Designing a minibinder against human NUDT17

The target is the Nudix hydrolase domain of the human m7GpppN-mRNA hydrolase NUDT17.

Target sequence: GVDLGVAVILQSSDKTVLLTRRARTLSVSPNLWVPPGGHVELEEELLDGGLRELWEESGLHLPQGQFSWVPLGLWESAYPPRLSWGLPKYHHIVLYLLVISQESQQQLQARIQPNPNEVSALMWLTPDVAAAVAAAEDGTETPGLLP

Starting binder sequence: SFNLSPKERKVAAELAAQFRKYMNKKALEKIVEEVAKAYEKGPKAAFRVAVKGAREAVREHGKSDDDEEVVFAMGIVVLIILLFGGSLYEKARQ

This is the structural model for those sequences.
């Protein structure tokens, strides 16, 4: 079978991207940093599904006319992921939507109400933080020691 | 220069640890540069390059067999690649 999900890459007007950390109590992949997202419901449009998941996780409701969006593409995986484990029986497809808000990070953050059943943390990923992650040495714990 | 707040440093460390499960620094740097070039054609092209690079790096790493955890974690790797690659592309245009 095929399982369809959506992930929302929400970008603020000042070019930061919202990340959520999955709640520790979740049975699947607790504590991972991920974009907002989840399953697309029956008869739900992709954008509506993405915005619904964003709201469920962050409380954030984007005003009509204050954002644009474009589908970026998909990530497909199969389970089991290797033939040595058995033939694939299930496919996950996650469609990534880029959603660009006219609001700044500060404006969006002011309206965020994290849902503790879904997320344990939210963070706006900046280009500097992304660069620091990319520059981190294998095994290093302190990205503040950057060249 | 990177002058990160304590919260930003903590998140960066957590993301780096999550990222290291699936690829090393050299692989990420290569992908980011390719993504930065692909941004000339737009974000969809950059996304495809990021996904292709991430899949290749995961296969070469050999330890990324945790199905759903890999799927979720690769979303972050792709986002880091896109954000950093996009930043490099914008600087090159100036």
């Amino acid at each position: 079978g095929v399982d369809l999900g959506v992930a929302v890459i929400l970008q603020s007007s000042d070019k930061t991207v919202l990340l959520t950390r999955r709640a520790r109590t979740l049975s699947v992949s607790p504590n991972l940093w991920v974009p907002p997202g989840g399953h697309v419901e029956l008869e739900e449009e992709l954008l509506d599904g993405g915005l619904r998941e964003l709201w469920e996780e962050s409380g954030l409701h984007l005003p009509q006319g204050q954002f644009s969006w474009v589908p970026l593409g998909l990530w497909e995986s199969a389970y089991p992921p290797r033939l040595s484990w058995g033939l694939p029986k299930y496919h996950h497809i996650v469609l990534y939507l880029l959603v660009i808000s006219q609001e700044s990070q500060q404006q969006l953050q002011a309206r965020i109400q994290p849902n503790p059943n879904e997320v344990s943390a939210l963070m706006w990923l900046t280009p500097d933080v992304a660069a620091a992650v990319a520059a981190a040495e294998d095994g290093t714990e302190t990205p503040g020691l950057l060249p | 220069s990177f002058n990160l707040s304590p919260k930003e440093r903590k998140v960066a460390a957590e993301l780096a640890a999550q990222f290291r499960k699936y690829m090393n620094k050299k692989a990420l740097e290569k992908i980011v540069e390719e993504v930065a070039k692909a941004y000339e054609k737009g974000p969809k092209a950059a996304f495809r390059v990021a996904v292709k690079g991430a899949r290749e790096a995961v296969r070469e790493h050999g330890k990324s067999d945790d199905d759903e955890e890999v799927v979720f974690a690769m979303g972050i790797v792709v986002l880091i690649i896109l954000l950093f690659g996009g930043s490099l592309y914008e600087k090159a245009r100036q």

Every structure described here, and every gain, loss or tie, is a computed estimate rather than a measurement.

The first trial, L79V in the binder's fourth helix, performs about as well as the starting design in silico. The leucine has no consistent partner, whereas the shorter valine, with the binder repositioned, meets a nonpolar patch of target I9, V17, L19 and P35. Losses elsewhere, including that between binder E8 and target M123, may offset this match. The starting design remains the best design so far.

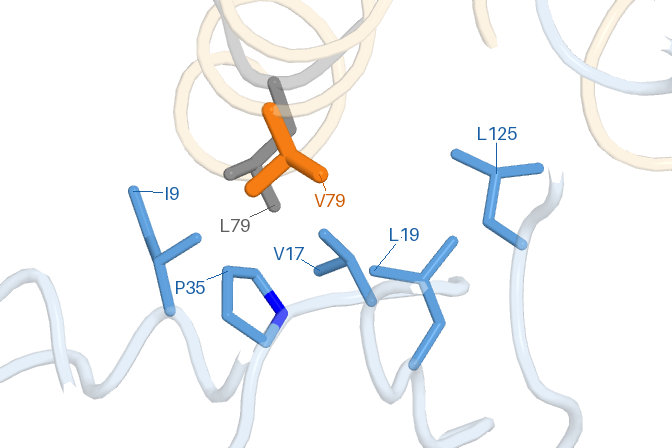
L79V beside target I9, V17, L19 and P35, with the old side chain gray, the new one orange and target residues blue. Here and below, any dashes link polar atoms that lie close in one sampled model; the discussion ignores those that don't recur across predictions.

Trial 2 combines R9N, K25H, K44F and F72Y, and underperforms. H25 gives up the lysine's salt bridge to target E137 for hydrogen bonds to the backbone of target A134 and A136. F44 rests on target L72, while N9 and Y72 find no lasting partners. Binder L15 also leaves target L19 and W33, so lost packing is as plausible a cause as the lost charge pair.

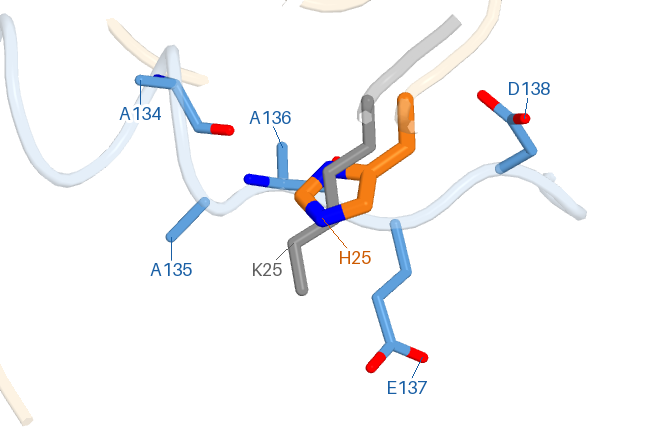
K25H beside the target stretch from A134 to D138.

With E8N and V71N, trial 3 roughly ties the best design so far. The shorter N8 still reaches target V129 but no longer M123. N71 hydrogen-bonds to target S77, where the valine had no regular contact. The gain and loss may balance, and neither mutation is kept.

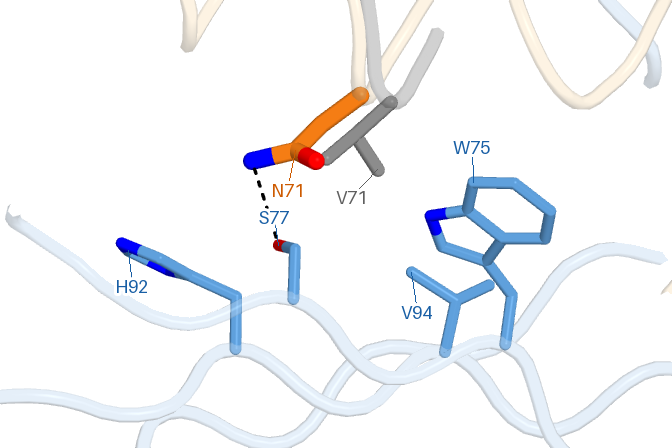
V71N with target W75, S77, H92 and V94.

N24S, in trial 4, also makes little difference. This loop asparagine only grazes target D138, and serine holds no target residue consistently. The binder moves somewhat, but the position seems too peripheral for an exchange of small polar side chains to matter much.

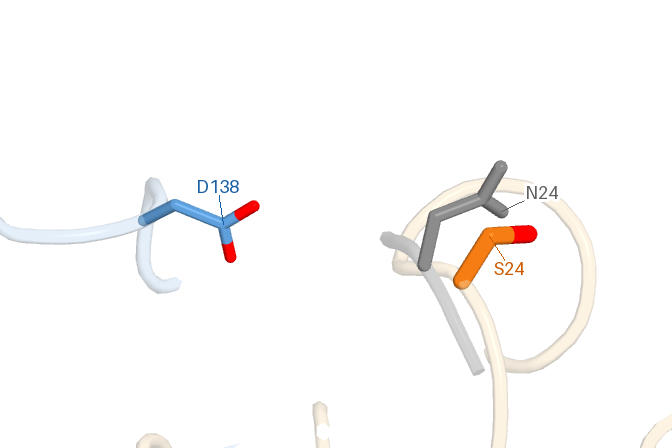
N24S next to target D138.

Trial 5 pairs I76A with F84R and comes out about level. Neither fourth-helix position engages the target reliably before or after mutation. That may be why trimming one nonpolar side chain and replacing another with a charge has so little net effect in this arrangement.

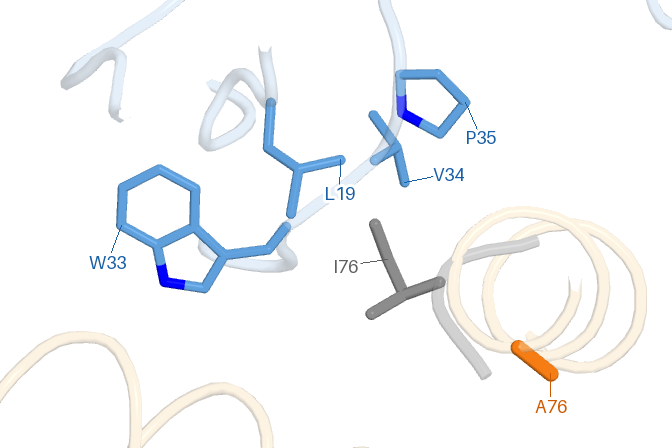
I76A near target L19, W33, V34 and P35.

In trial 6, V78Y probably underperforms in silico. Unlike the valine, the tyrosine reaches target W33, lying against it and hydrogen-bonding to its backbone. However, the binder resettles, separating its F47 from target L74 and loosening its K25 from target A135. Making room for the ring may cost more than the new bond returns.

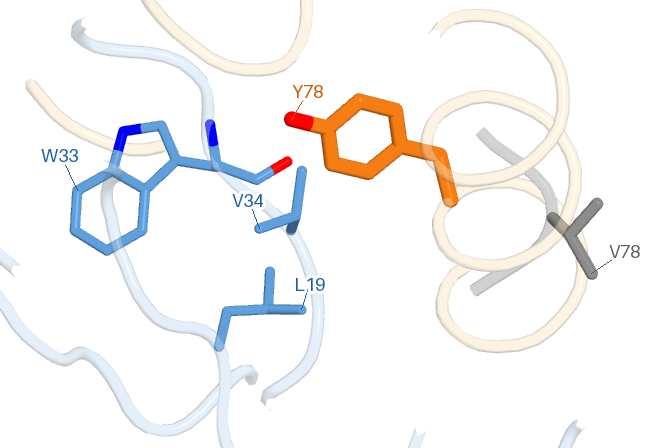
V78Y with target L19, W33 and V34, the old binder overlaid on the new pose.

S1R, A13I, N24H and E69T together leave performance essentially unchanged in trial 7. R1 trades a faint contact with target D128 for packing and backbone hydrogen bonds with target L146 and P147, and I13 settles against target P143. H24 and T69 have no stable partners. Binder K25 meanwhile loses its bonds to target E137 and D138, perhaps cancelling the gains at the edge of the interface.

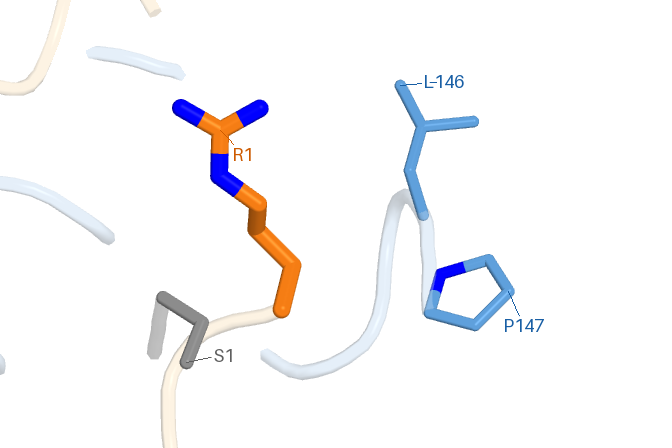
S1R with target L146 and P147, the old binder overlaid on the new pose.

Trial 8, E8V alone, probably underperforms. The first-helix glutamate lies across target M123 and V129, while valine merely brushes V129, and binder L4 comes away from target D128 and V129. Asparagine was tolerated here alongside V71N despite also missing M123, so the likely cost may lie in the displaced L4 or in valine's branched, nonpolar character.

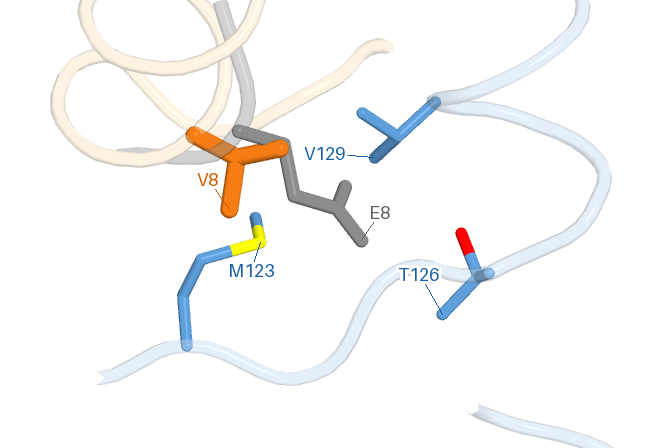
E8V beside target M123, T126 and V129.

The mutations L15F, A54W, I80W and L83I give a near tie in trial 9. F15 adds target M123 to the leucine's contacts with L19, W33 and V133. W80, at a previously unengaged position, reaches target I9, L72 and L98 and hydrogen-bonds to Q11. Against this, position 54 loses target W75, position 83 loses target A130, and binder V11 and E14 let go of target W33. The added bulk appears to redistribute contacts without improving the fit.

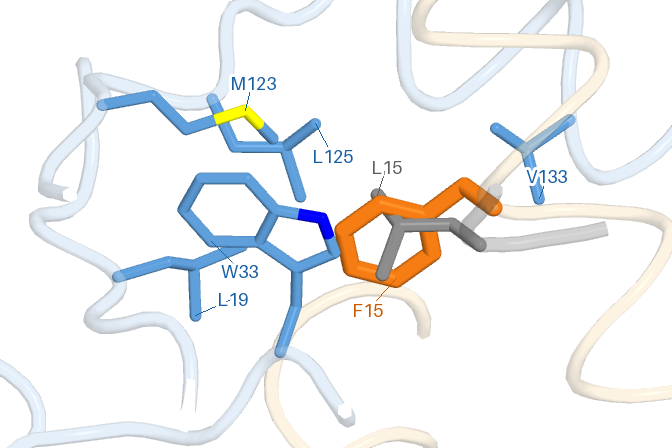
L15F among target L19, W33, M123 and V133.

Trial 10 introduces E14W, L15I, V78Y and S87F, and underperforms the best design so far. W14 lies against target R21, N31 and L145, but the glutamate's salt bridge to R21 and hydrogen bond to W33 are gone. I15 retains only target V133, and binder Q18 loses its bond to the target W33 backbone. New contacts from Y78 to target W75 and Y96, and from F87 to target P127, apparently cannot repay the first helix's losses.

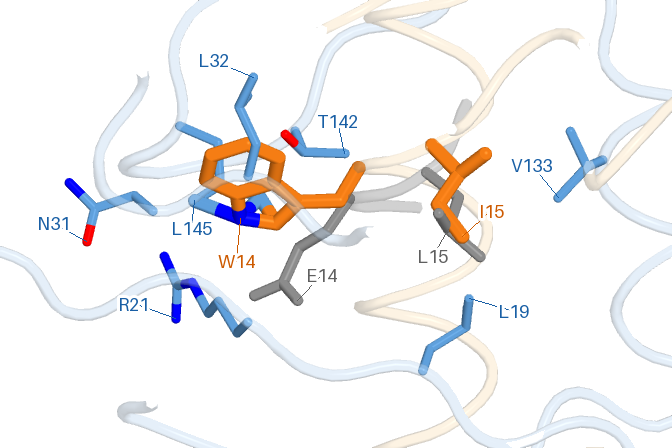
E14W and L15I with target L19, R21, N31, V133 and L145.

L83W probably underperforms in trial 11. Near the end of the fourth helix, the leucine touches target A130, whereas tryptophan sits on target T126 and P127. The binder moves, and its F47 parts from target L74. The indole may be too large to let this end of the helix approach closely.

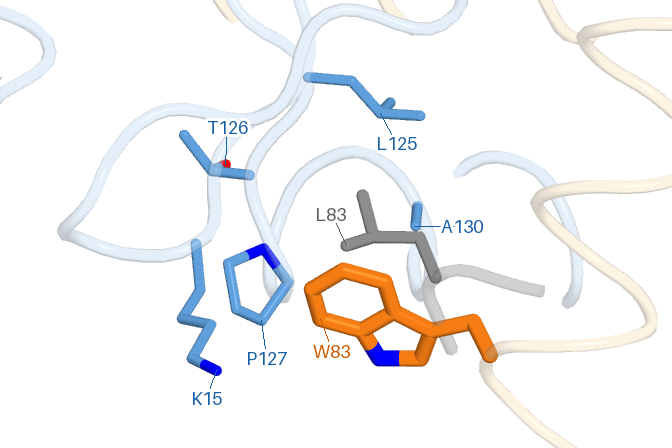
L83W near target L125, T126, P127 and A130.

Combining R55I and D65W, trial 12 underperforms in silico. In the third helix, R55 lies along target W75 and hydrogen-bonds to the backbone of target E76, and isoleucine does neither. The loop tryptophan keeps the aspartate's contact with target W85 and adds Y79, P80 and P81. Losing the arginine may outweigh that extra surface, although the mutations are not tested separately.

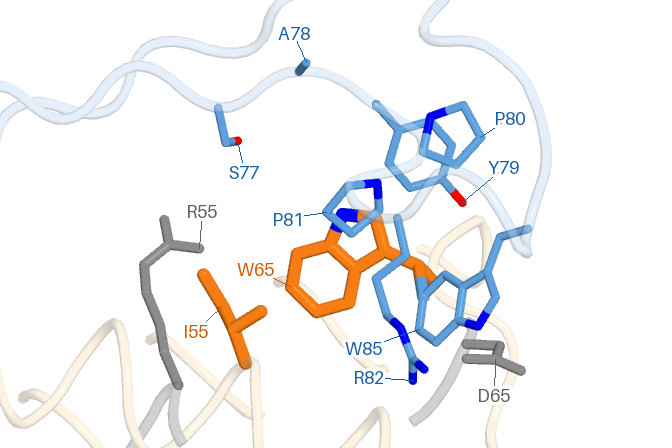
D65W and R55I with target S77, Y79, P80, P81 and W85.

The single mutation of trial 13, I76F, also underperforms. Neither side chain holds the target consistently, so direct contacts do not explain the result. The ring may act by changing how the binder sits, since binder F47 pulls away from target L74 and Y96.

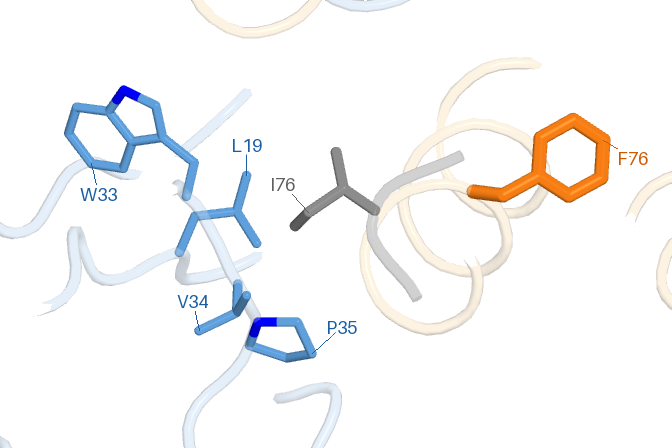
I76F near target L19, W33, V34 and P35.

Trial 14, with V11M, E14M, D65F and L79W, probably underperforms. W79 gains the nonpolar patch of target I9, V17, L19, P35 and L125, and F65 swaps target W85 for a backbone hydrogen bond to R82. But M11 loses target W33, and M14 abandons target R21 and W33 for E141 and L146. As in trial 10, disturbing the network around W33 is a plausible cost. The starting design is still the best design so far.

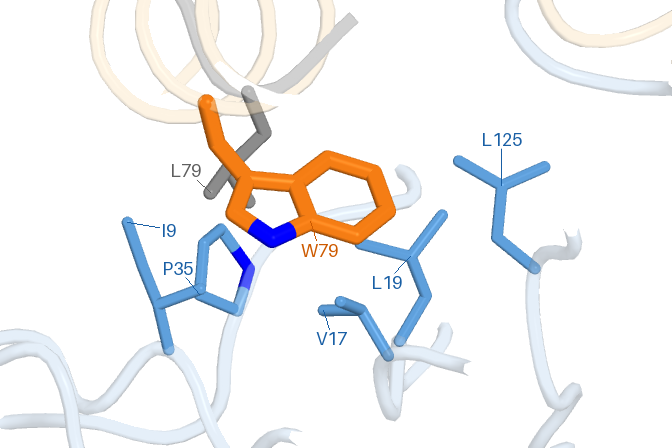
L79W among target I9, V17, L19, P35 and L125.

In trial 15, L83V outperforms the starting design in silico. Where leucine touches only target A130, valine nestles among L125, P127 and A130. The binder reseats, and its R20 exchanges contact with target G139 for a salt bridge to D138 and hydrogen bonds to the backbone of A134 and A136. Binder L79, I80 and F84 now engage the target too. Together with L83W, this suggests that a compact side chain lets the fourth helix lie closer. L83V is carried forward.

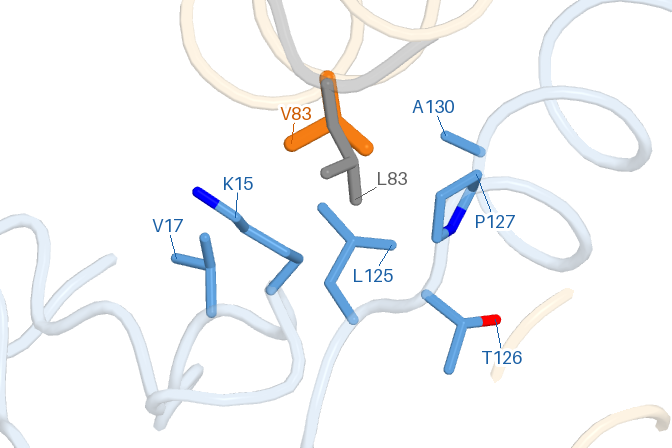
L83V with target V17, L125, P127 and A130.

Made on that background, D65P probably underperforms in trial 16. The loop residue's backbone hydrogen bond moves from target Y79 to W75, and binder D66 picks up target S77 and A78. Farther away, binder R20 and K25 both lose their bonds to target D138. Proline restricts the backbone, and its local gains may come at the expense of these distant contacts. The mutation is set aside.

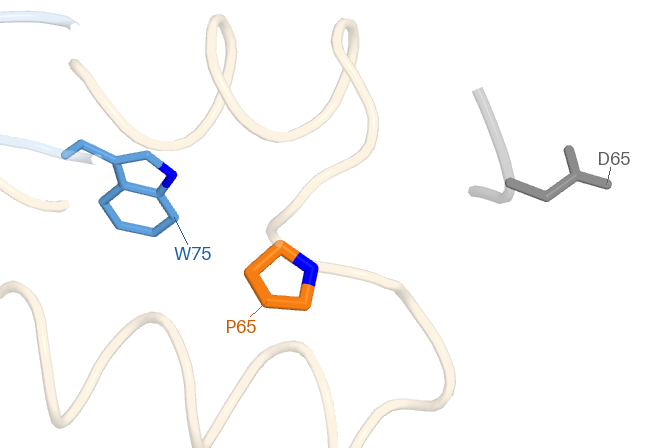
D65P with target W75, the old binder overlaid on the new pose.

Trial 17 brings in F19M and F72Q and outperforms the best design so far. In the first helix, M19 preserves the contact with target V133. In the fourth, F72 lies against target R22, V28 and S29, while Q72 rests on L32, and binder I76 gains target V34. A flexible, polar glutamine may suit this partly polar edge better than a phenyl ring, though neither mutation can be credited alone. Both are kept.

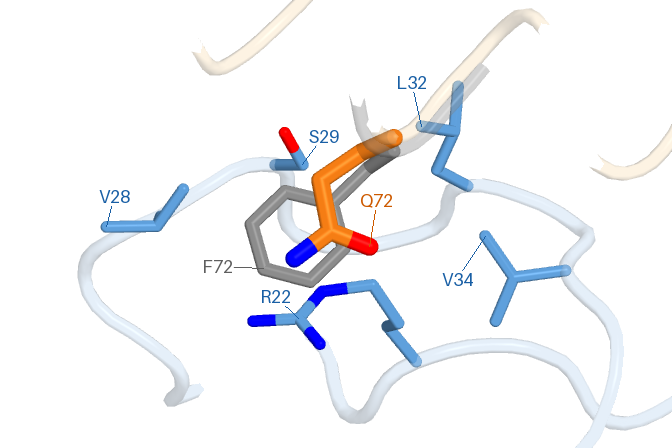
F72Q with target R22, V28, S29, L32 and V34.

With D65P, L79V, I80V and F84Y, trial 18 slightly outperforms the best design so far. Position 65 already bonds through its backbone to target W75, and proline maintains this. V79 keeps target I9, V17 and P35; V80 keeps target A130 and V133 but loses L125; and Y84 covers target A130, A131 and A134 as phenylalanine did. Binder D66 gains a hydrogen bond to the target A78 backbone, and binder V78 reaches target Y96. All four mutations are kept. D65P and L79V brought no benefit singly in earlier backgrounds, so their effects may depend on context, or the other two may supply the small gain.

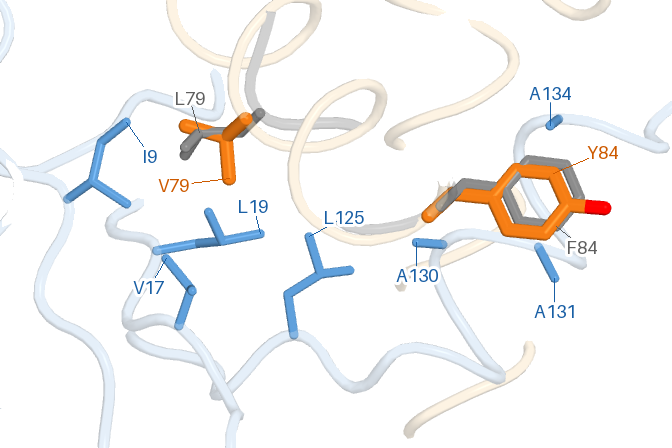
L79V and F84Y with target I9, V17, A130, A131 and A134.

The best design overall is that of trial 18, which carries F19M, D65P, F72Q, L79V, I80V, L83V and F84Y and far outperforms the start in silico.

Final binder sequence: SFNLSPKERKVAAELAAQMRKYMNKKALEKIVEEVAKAYEKGPKAAFRVAVKGAREAVREHGKSPDDEEVVQAMGIVVVVILVYGGSLYEKARQ

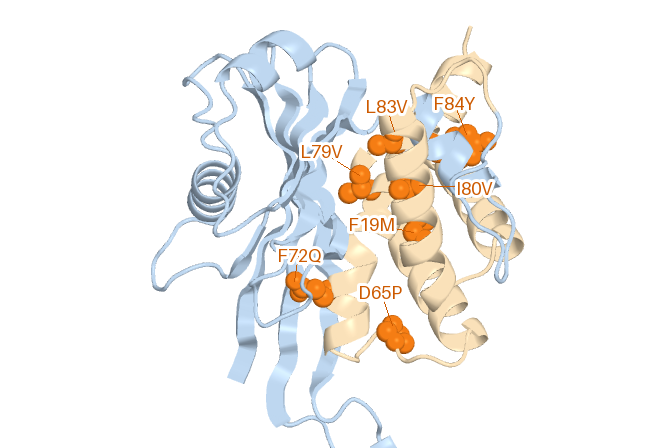
The final complex, with the target pale blue, the binder pale orange and side chains that differ from the start as orange spheres.

Against this target, the predictions favor a fourth helix that lies close on modest nonpolar side chains. The clearest case is binder V83, against target V17, L125, P127 and A130. Binder I76, V78, V79 and V80 continue that surface, with aromatic Y84 on the target's alanine-rich helix and polar Q72 at the edge beside target S29 and L32.

On the first helix, the predictions favor keeping nonpolar V11 and L15 around target W33, acidic E14 opposite target R21, and Q18 bonded to the W33 backbone. The binder's basic R20 and K25 pair with target D138 and E137. On the third helix, aromatic F47 covers target L72, L74 and Y96, while V51, A54 and the long side chain of R55 surround target W75. The binder loop at P65 and D66 adds hydrogen bonds to the same target strand.

The computed results argue against a large aromatic residue at binder position 76, and probably at 78 and 83, at least in the starting background. They also disfavor combinations that replace binder E14, K25 or R55. Extra contacts from a bulky side chain tend to come with losses elsewhere, and the predictions instead favor side chains that let the whole interface seat together.